# Reading a minibinder's interface with acyl-coenzyme A thioesterase 13

The target is acyl-coenzyme A thioesterase 13 from Petrosaviidae, a member of a family that hydrolyses acyl-CoA thioesters. Its site combines an exposed strand edge, a neighbouring helix and nearby loops.

Target sequence: MAKLTGRGSNGGATNEALREWRHHGSKLYDAFTVSGLRVDAIQPGRVLCSFTIPPRLTNASSKRMHGGAVASLVDLVGSAVFFAGGSPKTGVTVEITVSYLDAAHANEEIEIEARVLGIGETTGCVTVEVRRKGTGEVLAHGRITKYLAVSSKL

Starting 90-residue minibinder: GITFTEEDFEEEAEEFEEAFLAILRRDLGADLDVLPAMTFTQTGPNTYTGTKNLVVLDDDGEEVTLSVHFTLSIDGGVIRFDFRLVELDN

Structure prediction before any mutation:
């Protein structure tokens, strides 16, 4: 079972949001915790994570983190913020957009910050910003739209 | 900015496919037997697109065809990847 190691969390709301995230997204959360994703803060409608880029997630020639790996982090942290936004479910992703502005390399540390834009009865939208830790340079920006009106037994 | 070469595209395509497949498996809840290959076709000066159809079962056991659209756009050192899921009988 993966362990949460966040520091500087914002109190009791953080603990409740972590429990909900673990309950609904545990397989993805466990997979990325093994890969080095750390939760630094959970607040209503906001999740902040840190990640140290392992060499296995970089392309061979440039050593840049793969665009697909960045998209996976956007998806994971962006989906988690739905729980911090009060949604009991994450539904089905009907749109994800990632803009890549700059790259990071193996062994660098990045921040991934997700925020709720809006959660209605049938639709939810969140944004995700990926930054180089320390400098604050924005590396990528994502948006995820979910269709929430599905009661799935899948 | 990012310079995105033909070599980068060939190397990155597999990783985009892996991320994309993981999203589909999580959201659709099925062990999908179809592995969509990401084949990008140039549809504009700096735009590459692809579409893949998937057949899944709804709650009643009936087949539903979903269309997955993806776009890679390159503009002045900024790369944008878009993914969109559409049901075909809309």

The binder's first helix lies against the target helix around G67 to D75, while its fourth strand pairs with the target strand from V94 to Y100. All structures and outcomes here come from comparing computer predictions, and none is measured. Each mutant is built on and compared with the incumbent, the best design so far. Mutations always refer to the binder.

## 1. F16M/F83K

What happens when F16M/F83K replaces two aromatic rings with flexible chains?

Result: The mutant is much less likely to bind, by the model. On the helix, M16 touches target G67 but loses the ring's packing on G68 and Y100. On the strand, K83 keeps its backbone pairing with target I96 but leaves T93. A charge beside that hydrophobic isoleucine may be costly, though either mutation could be responsible.

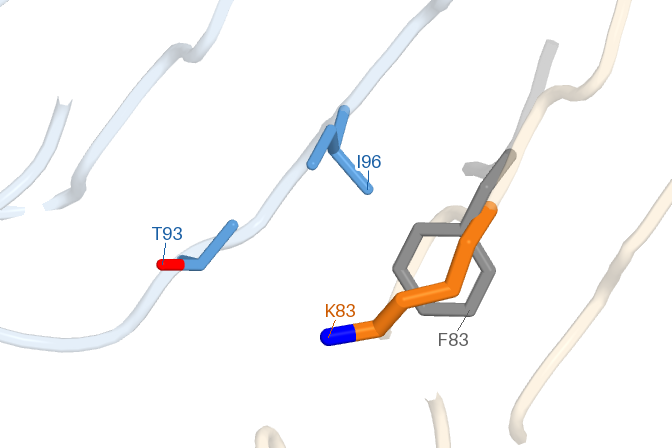
F83K near target T93 and I96, with the old side chain gray, the new one orange and target residues blue. These views use one predicted model apiece and draw its polar contacts as dashes; the text goes by what most predictions agree on, which may be fewer bonds.

## 2. D27Y/L85N

How does D27Y/L85N fare, changing both helix and strand?

Result: Predicted binding weakens sharply. Binder D27 had hydrogen-bonded to target T93 and formed a salt bridge with K146, while binder L85 paired with and packed against target V94. Tyrosine removes the charge and asparagine the hydrophobic surface, but the model cannot place the mutant reliably, so its new contacts are unknown.

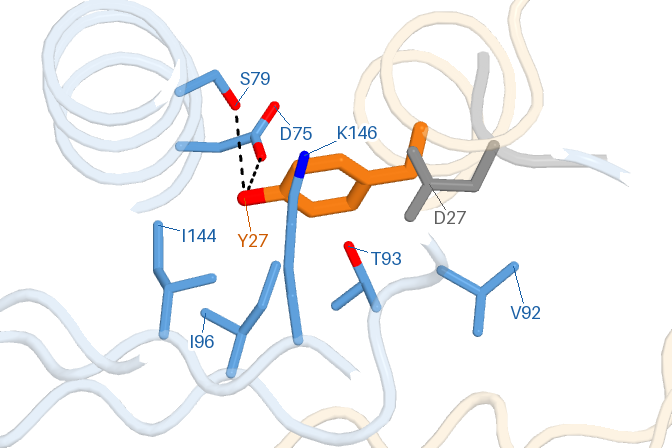
D27Y among target residues including V92, T93 and K146.

## 3. L28S/L85I

Does L28S/L85I, a smaller helix residue and a rebranched strand residue, matter?

Result: It is predicted to weaken binding greatly. I85 retains the backbone hydrogen bond to target V94 but loses the packing, perhaps because isoleucine branches closer to the backbone. Binder position 28 has no consistent target contact before or after, although serine could affect the binder's own fold.

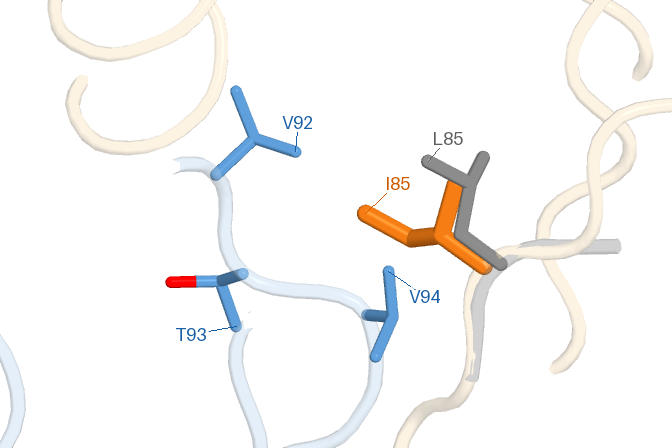
L85I beside target V92, T93 and V94.

## 4. E15Q/I23H

What does E15Q/I23H do along the helix?

Result: The model finds this mutant less likely to bind. Q15 rests on target H66 as glutamate did. H23 adds a hydrogen bond to target D75 and packing on T93 and I96, while binder R26 loses its hydrogen bond to T93. The added contacts may not repay the cost of burying a polar ring.

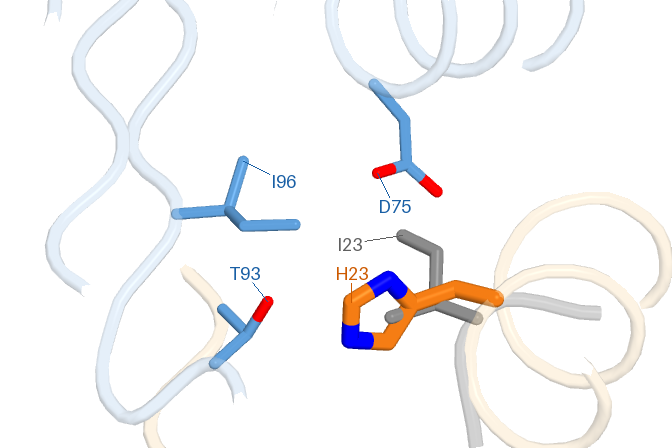
I23H with target D75, T93 and I96.

## 5. I79L/D82S

And I79L/D82S, both on the pairing strand?

Result: Binding is predicted to strengthen, and this mutant becomes the incumbent. L79 preserves both backbone pairing and packing with target Y100. S82 still touches target T97 but gives up aspartate's hydrogen bond. Elsewhere, binder F16 shifts from target Y100 to A71, and binder I23 and L28 reach target T93 and V92. The helix may sit better, but the local contacts do not explain the gain.

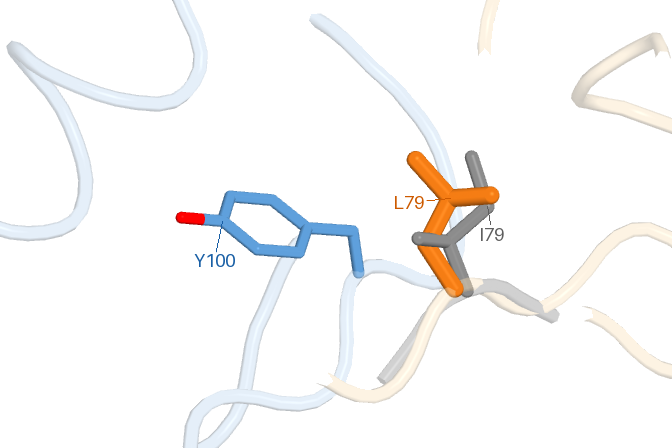
I79L next to target Y100.

## 6. R26W/R80L

What follows when R26W/R80L trades two arginines for hydrophobic residues?

Result: By the model, binding becomes far less likely. W26 finds new packing, including on target W21, L28 and L76, but forfeits the salt bridge to target D75. On the strand, L80 touches target S99 without arginine's hydrogen bond. Hydrophobic contact seems a poor substitute for these polar partnerships.

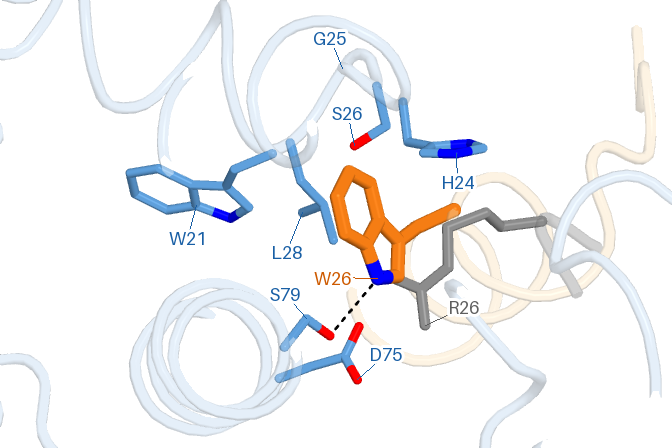
R26W among target residues including W21, H24, L28, D75 and S79.

## 7. F81Q/S82T

How does the strand respond to F81Q/S82T?

Result: Predicted binding is essentially unchanged, so the incumbent stays. Q81 keeps the backbone bond to target V98 and packs there instead of on Y100. T82 touches target T97 as serine did. Backbone pairing may matter more here than an aromatic ring.

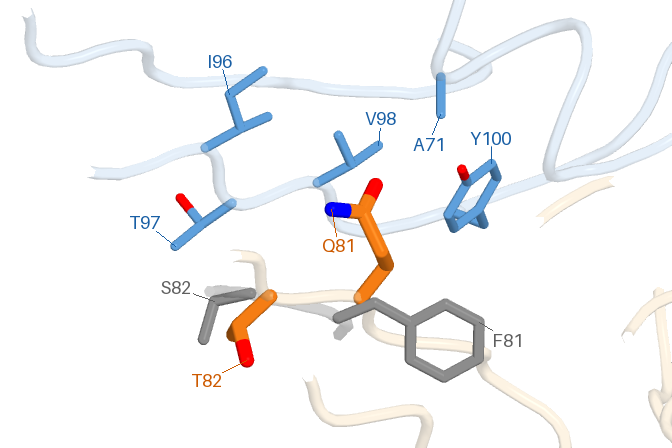
F81Q and S82T with target A71, I96, T97, V98 and Y100.

## 8. E15A/F83W

What about E15A/F83W, which shrinks one side chain and enlarges another?

Result: This pair is predicted to weaken binding. A15 still touches target H66, and W83 keeps phenylalanine's contacts with target T93 and I96. However, the three helix contacts gained in mutant 5 disappear. The larger ring may displace the helix, though alanine could also contribute.

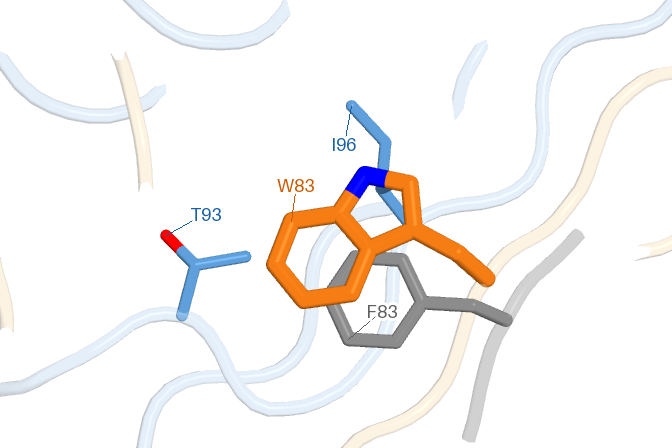
F83W beside target T93 and I96.

## 9. D8E/F81Y

Does D8E/F81Y, adding a methylene and a hydroxyl, shift the balance?

Result: The mutant is about as likely to bind as the incumbent, by the model, and is not kept. On the helix, E8 preserves the salt bridge to target R64. Y81 remains paired with target V98 but leaves Y100, again suggesting latitude in this side chain.

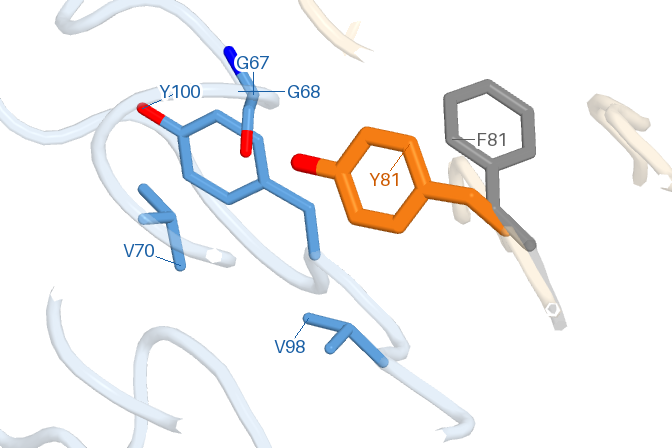
F81Y with target G67, G68, V70, V98 and Y100.

## 10. F4I/R26T

What is the effect of F4I/R26T, in the opening loop and the helix?

Result: The prediction is weaker binding. I4 loses phenylalanine's packing on target Y100 and D102. T26 touches target L28 but cannot form the salt bridge to D75. As in mutant 6, losing arginine leaves binder D27 near that like-charged aspartate, a plausible penalty alongside the lost loop packing.

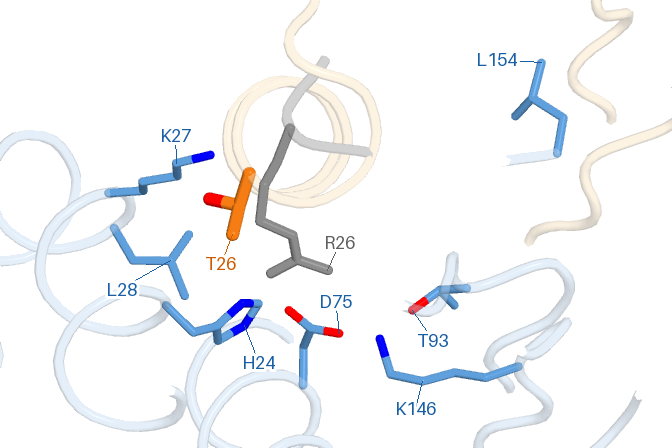
R26T among target residues including L28, D75, T93 and K146.

## 11. D8E/F16H

How does the helix take D8E/F16H?

Result: The model makes this mutant more likely to bind, and it is the new incumbent. E8 maintains the salt bridge to target R64. Where F16 touched target A71, H16 packs on G67, G68 and Y100, and hydrogen-bonds to Y100 and the G67 backbone. Glycines leave backbone exposed, which suits a flat, polar ring. Since D8E appeared in neutral mutant 9, histidine is the likelier contributor, though it is never tested alone.

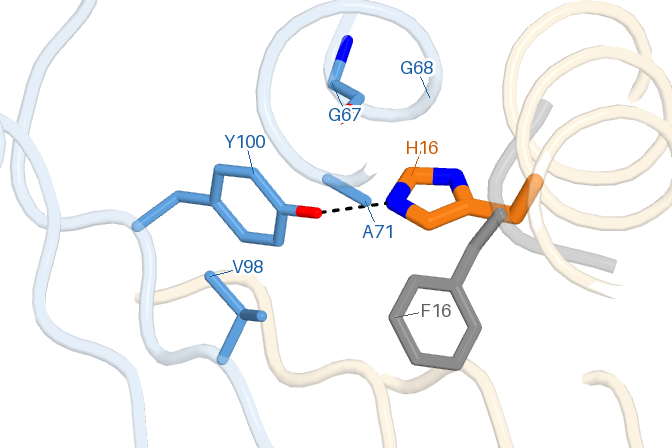
F16H with target G67, G68, A71, V98 and Y100.

## 12. E12K/L57I

What comes of E12K/L57I, a charge reversal with an isomer swap?

Result: Binding is predicted to weaken severely. Binder E12 had packed on target H66 and accepted a hydrogen bond from the G67 backbone. Lysine cannot accept that bond and makes no stable contact, and binder E8 also loses its salt bridge to target R64. Binder position 57, on the second strand, only grazes target K153 either way, so the reversal is the likelier cause.

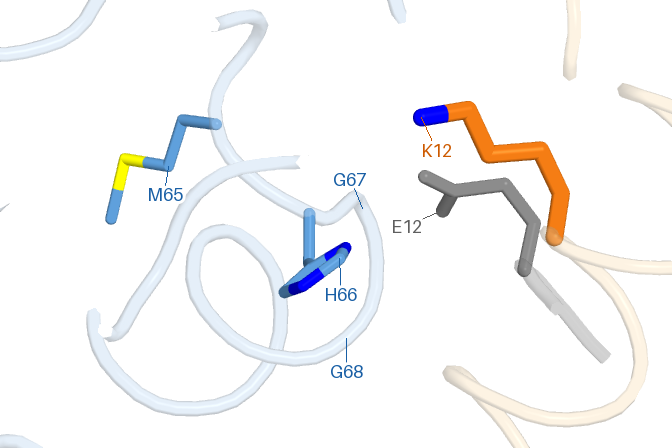
E12K near target M65, H66, G67 and G68.

## 13. F20M/F83M

Where does F20M/F83M, exchanging two rings for methionines, lead?

Result: It is predicted to strengthen binding and takes over as incumbent. Helix position 20 has no lasting target contact in either form. M83 keeps pairing and packing with target I96 but leaves T93, while binder L28 regains target V92. Unlike lysine or tryptophan, methionine is both uncharged and slender, which may ease the fit. M20 could also help from within the binder.

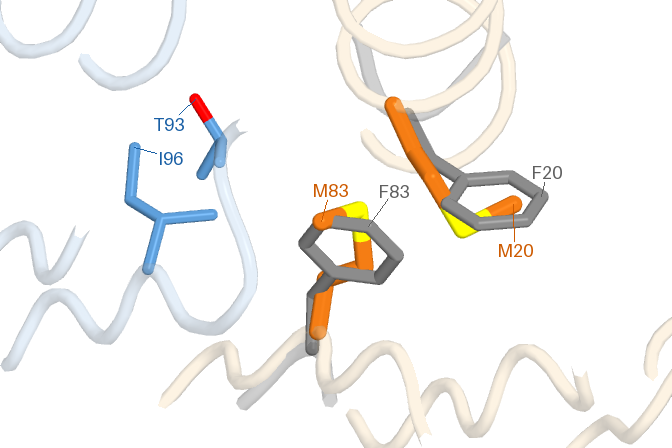
F83M and F20M, with target T93 and I96.

## 14. I2W/E15Q

What does I2W/E15Q change, with a large ring in the opening loop?

Result: Predicted binding holds level, and the incumbent remains. W2 leaves target L101, reaches R64 and A103, and hydrogen-bonds to the Y100 backbone. Binder F4 and E8 lose their contacts with target R64, perhaps cancelling those gains. Q15 stays on target H66, and its apparent tolerance here points toward I23H as the problem in mutant 4.

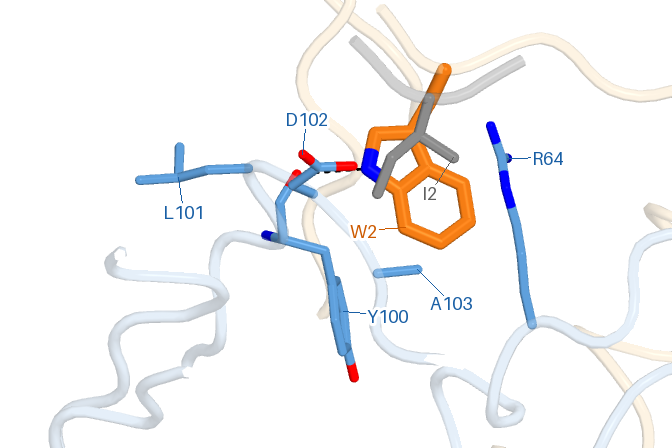
I2W with target R64, Y100, L101, D102 and A103.

## 15. E15T/G77M

How does E15T/G77M fare, altering the helix and the loop before the pairing strand?

Result: This mutant is far less likely to bind, by the model. T15 keeps target H66 and adds a hydrogen bond to the G68 backbone. Binder position 77 only brushes target Y100 and L101, before and after. These contacts do not explain the drop. The turn may need glycine, or threonine may destabilize the helix.

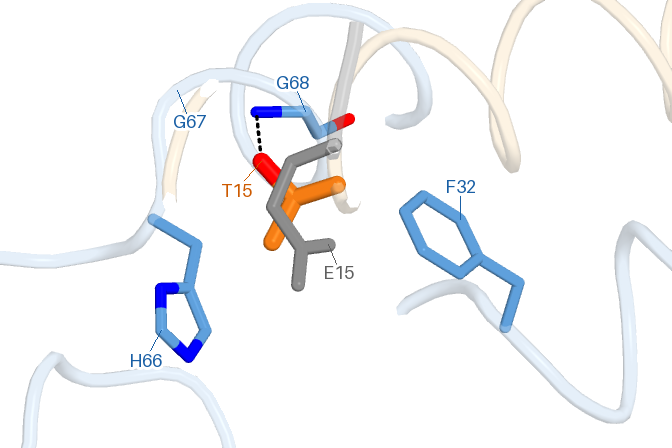
E15T near target F32, H66, G67 and G68.

## 16. L28Y/F81L

What if L28Y/F81L adds a ring to the helix and removes one from the strand?

Result: The model sees no appreciable change in binding, and the incumbent stands. Y28 retains target V92, adds L154 and hydrogen-bonds to the T93 backbone. L81 keeps pairing and packing with target V98 but loses A71. The mutations may offset each other, or both may be tolerated.

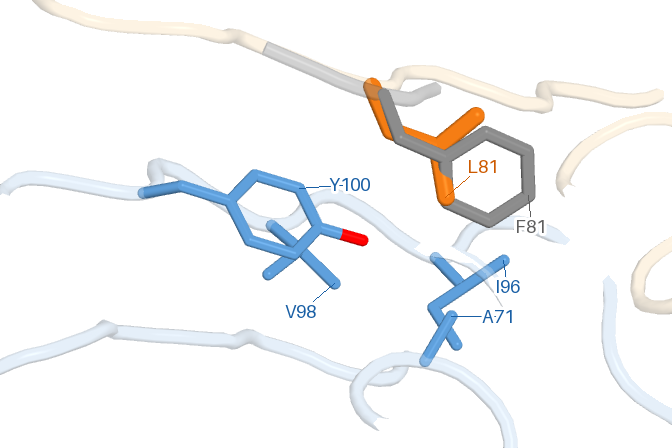
F81L with target A71, I96, V98 and Y100.

## What this target wants from a binder

The best design is mutant 13, carrying D8E/F16H/F20M/I79L/D82S/F83M. It has a confidently modelled interface and is predicted to bind far more strongly than the start.

Final sequence: GITFTEEEFEEEAEEHEEAMLAILRRDLGADLDVLPAMTFTQTGPNTYTGTKNLVVLDDDGEEVTLSVHFTLSIDGGVLRFSMRLVELDN

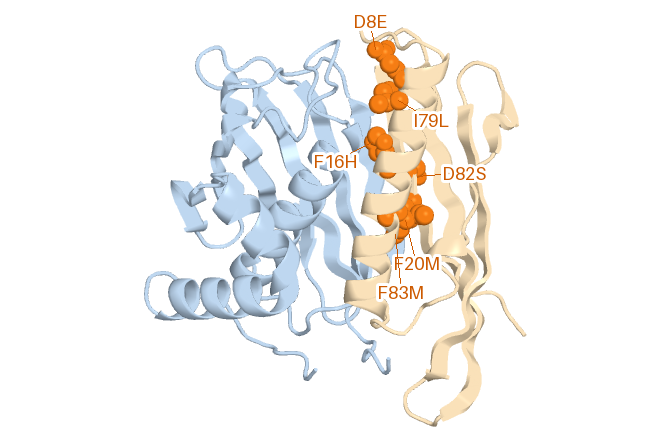
The final complex, with the target pale blue, the binder pale orange and side chains that differ from the start as orange spheres.

Because mutations come in pairs, single-residue preferences are inferences. The predictions favor a strand whose positions 79, 81, 83 and 85 pair with target Y100, V98, I96 and V94. Leucine suits 79 and 85, methionine suits 83, and 81 accepts varied side chains.

On the helix, they favor acids at 8 and 12, facing target R64 and the G67 backbone, and histidine at 16 between target G67 and Y100. Further along, they favor a hydrophobic residue at 23, arginine at 26 against target D75, and aspartate at 27 against target T93. In the binder's loops, F4 and G77 look worth keeping.

The predictions argue against a positive charge at 12, lysine or tryptophan at 83, and replacing R26 or L85. They also caution against choosing a mutation merely because it adds contacts.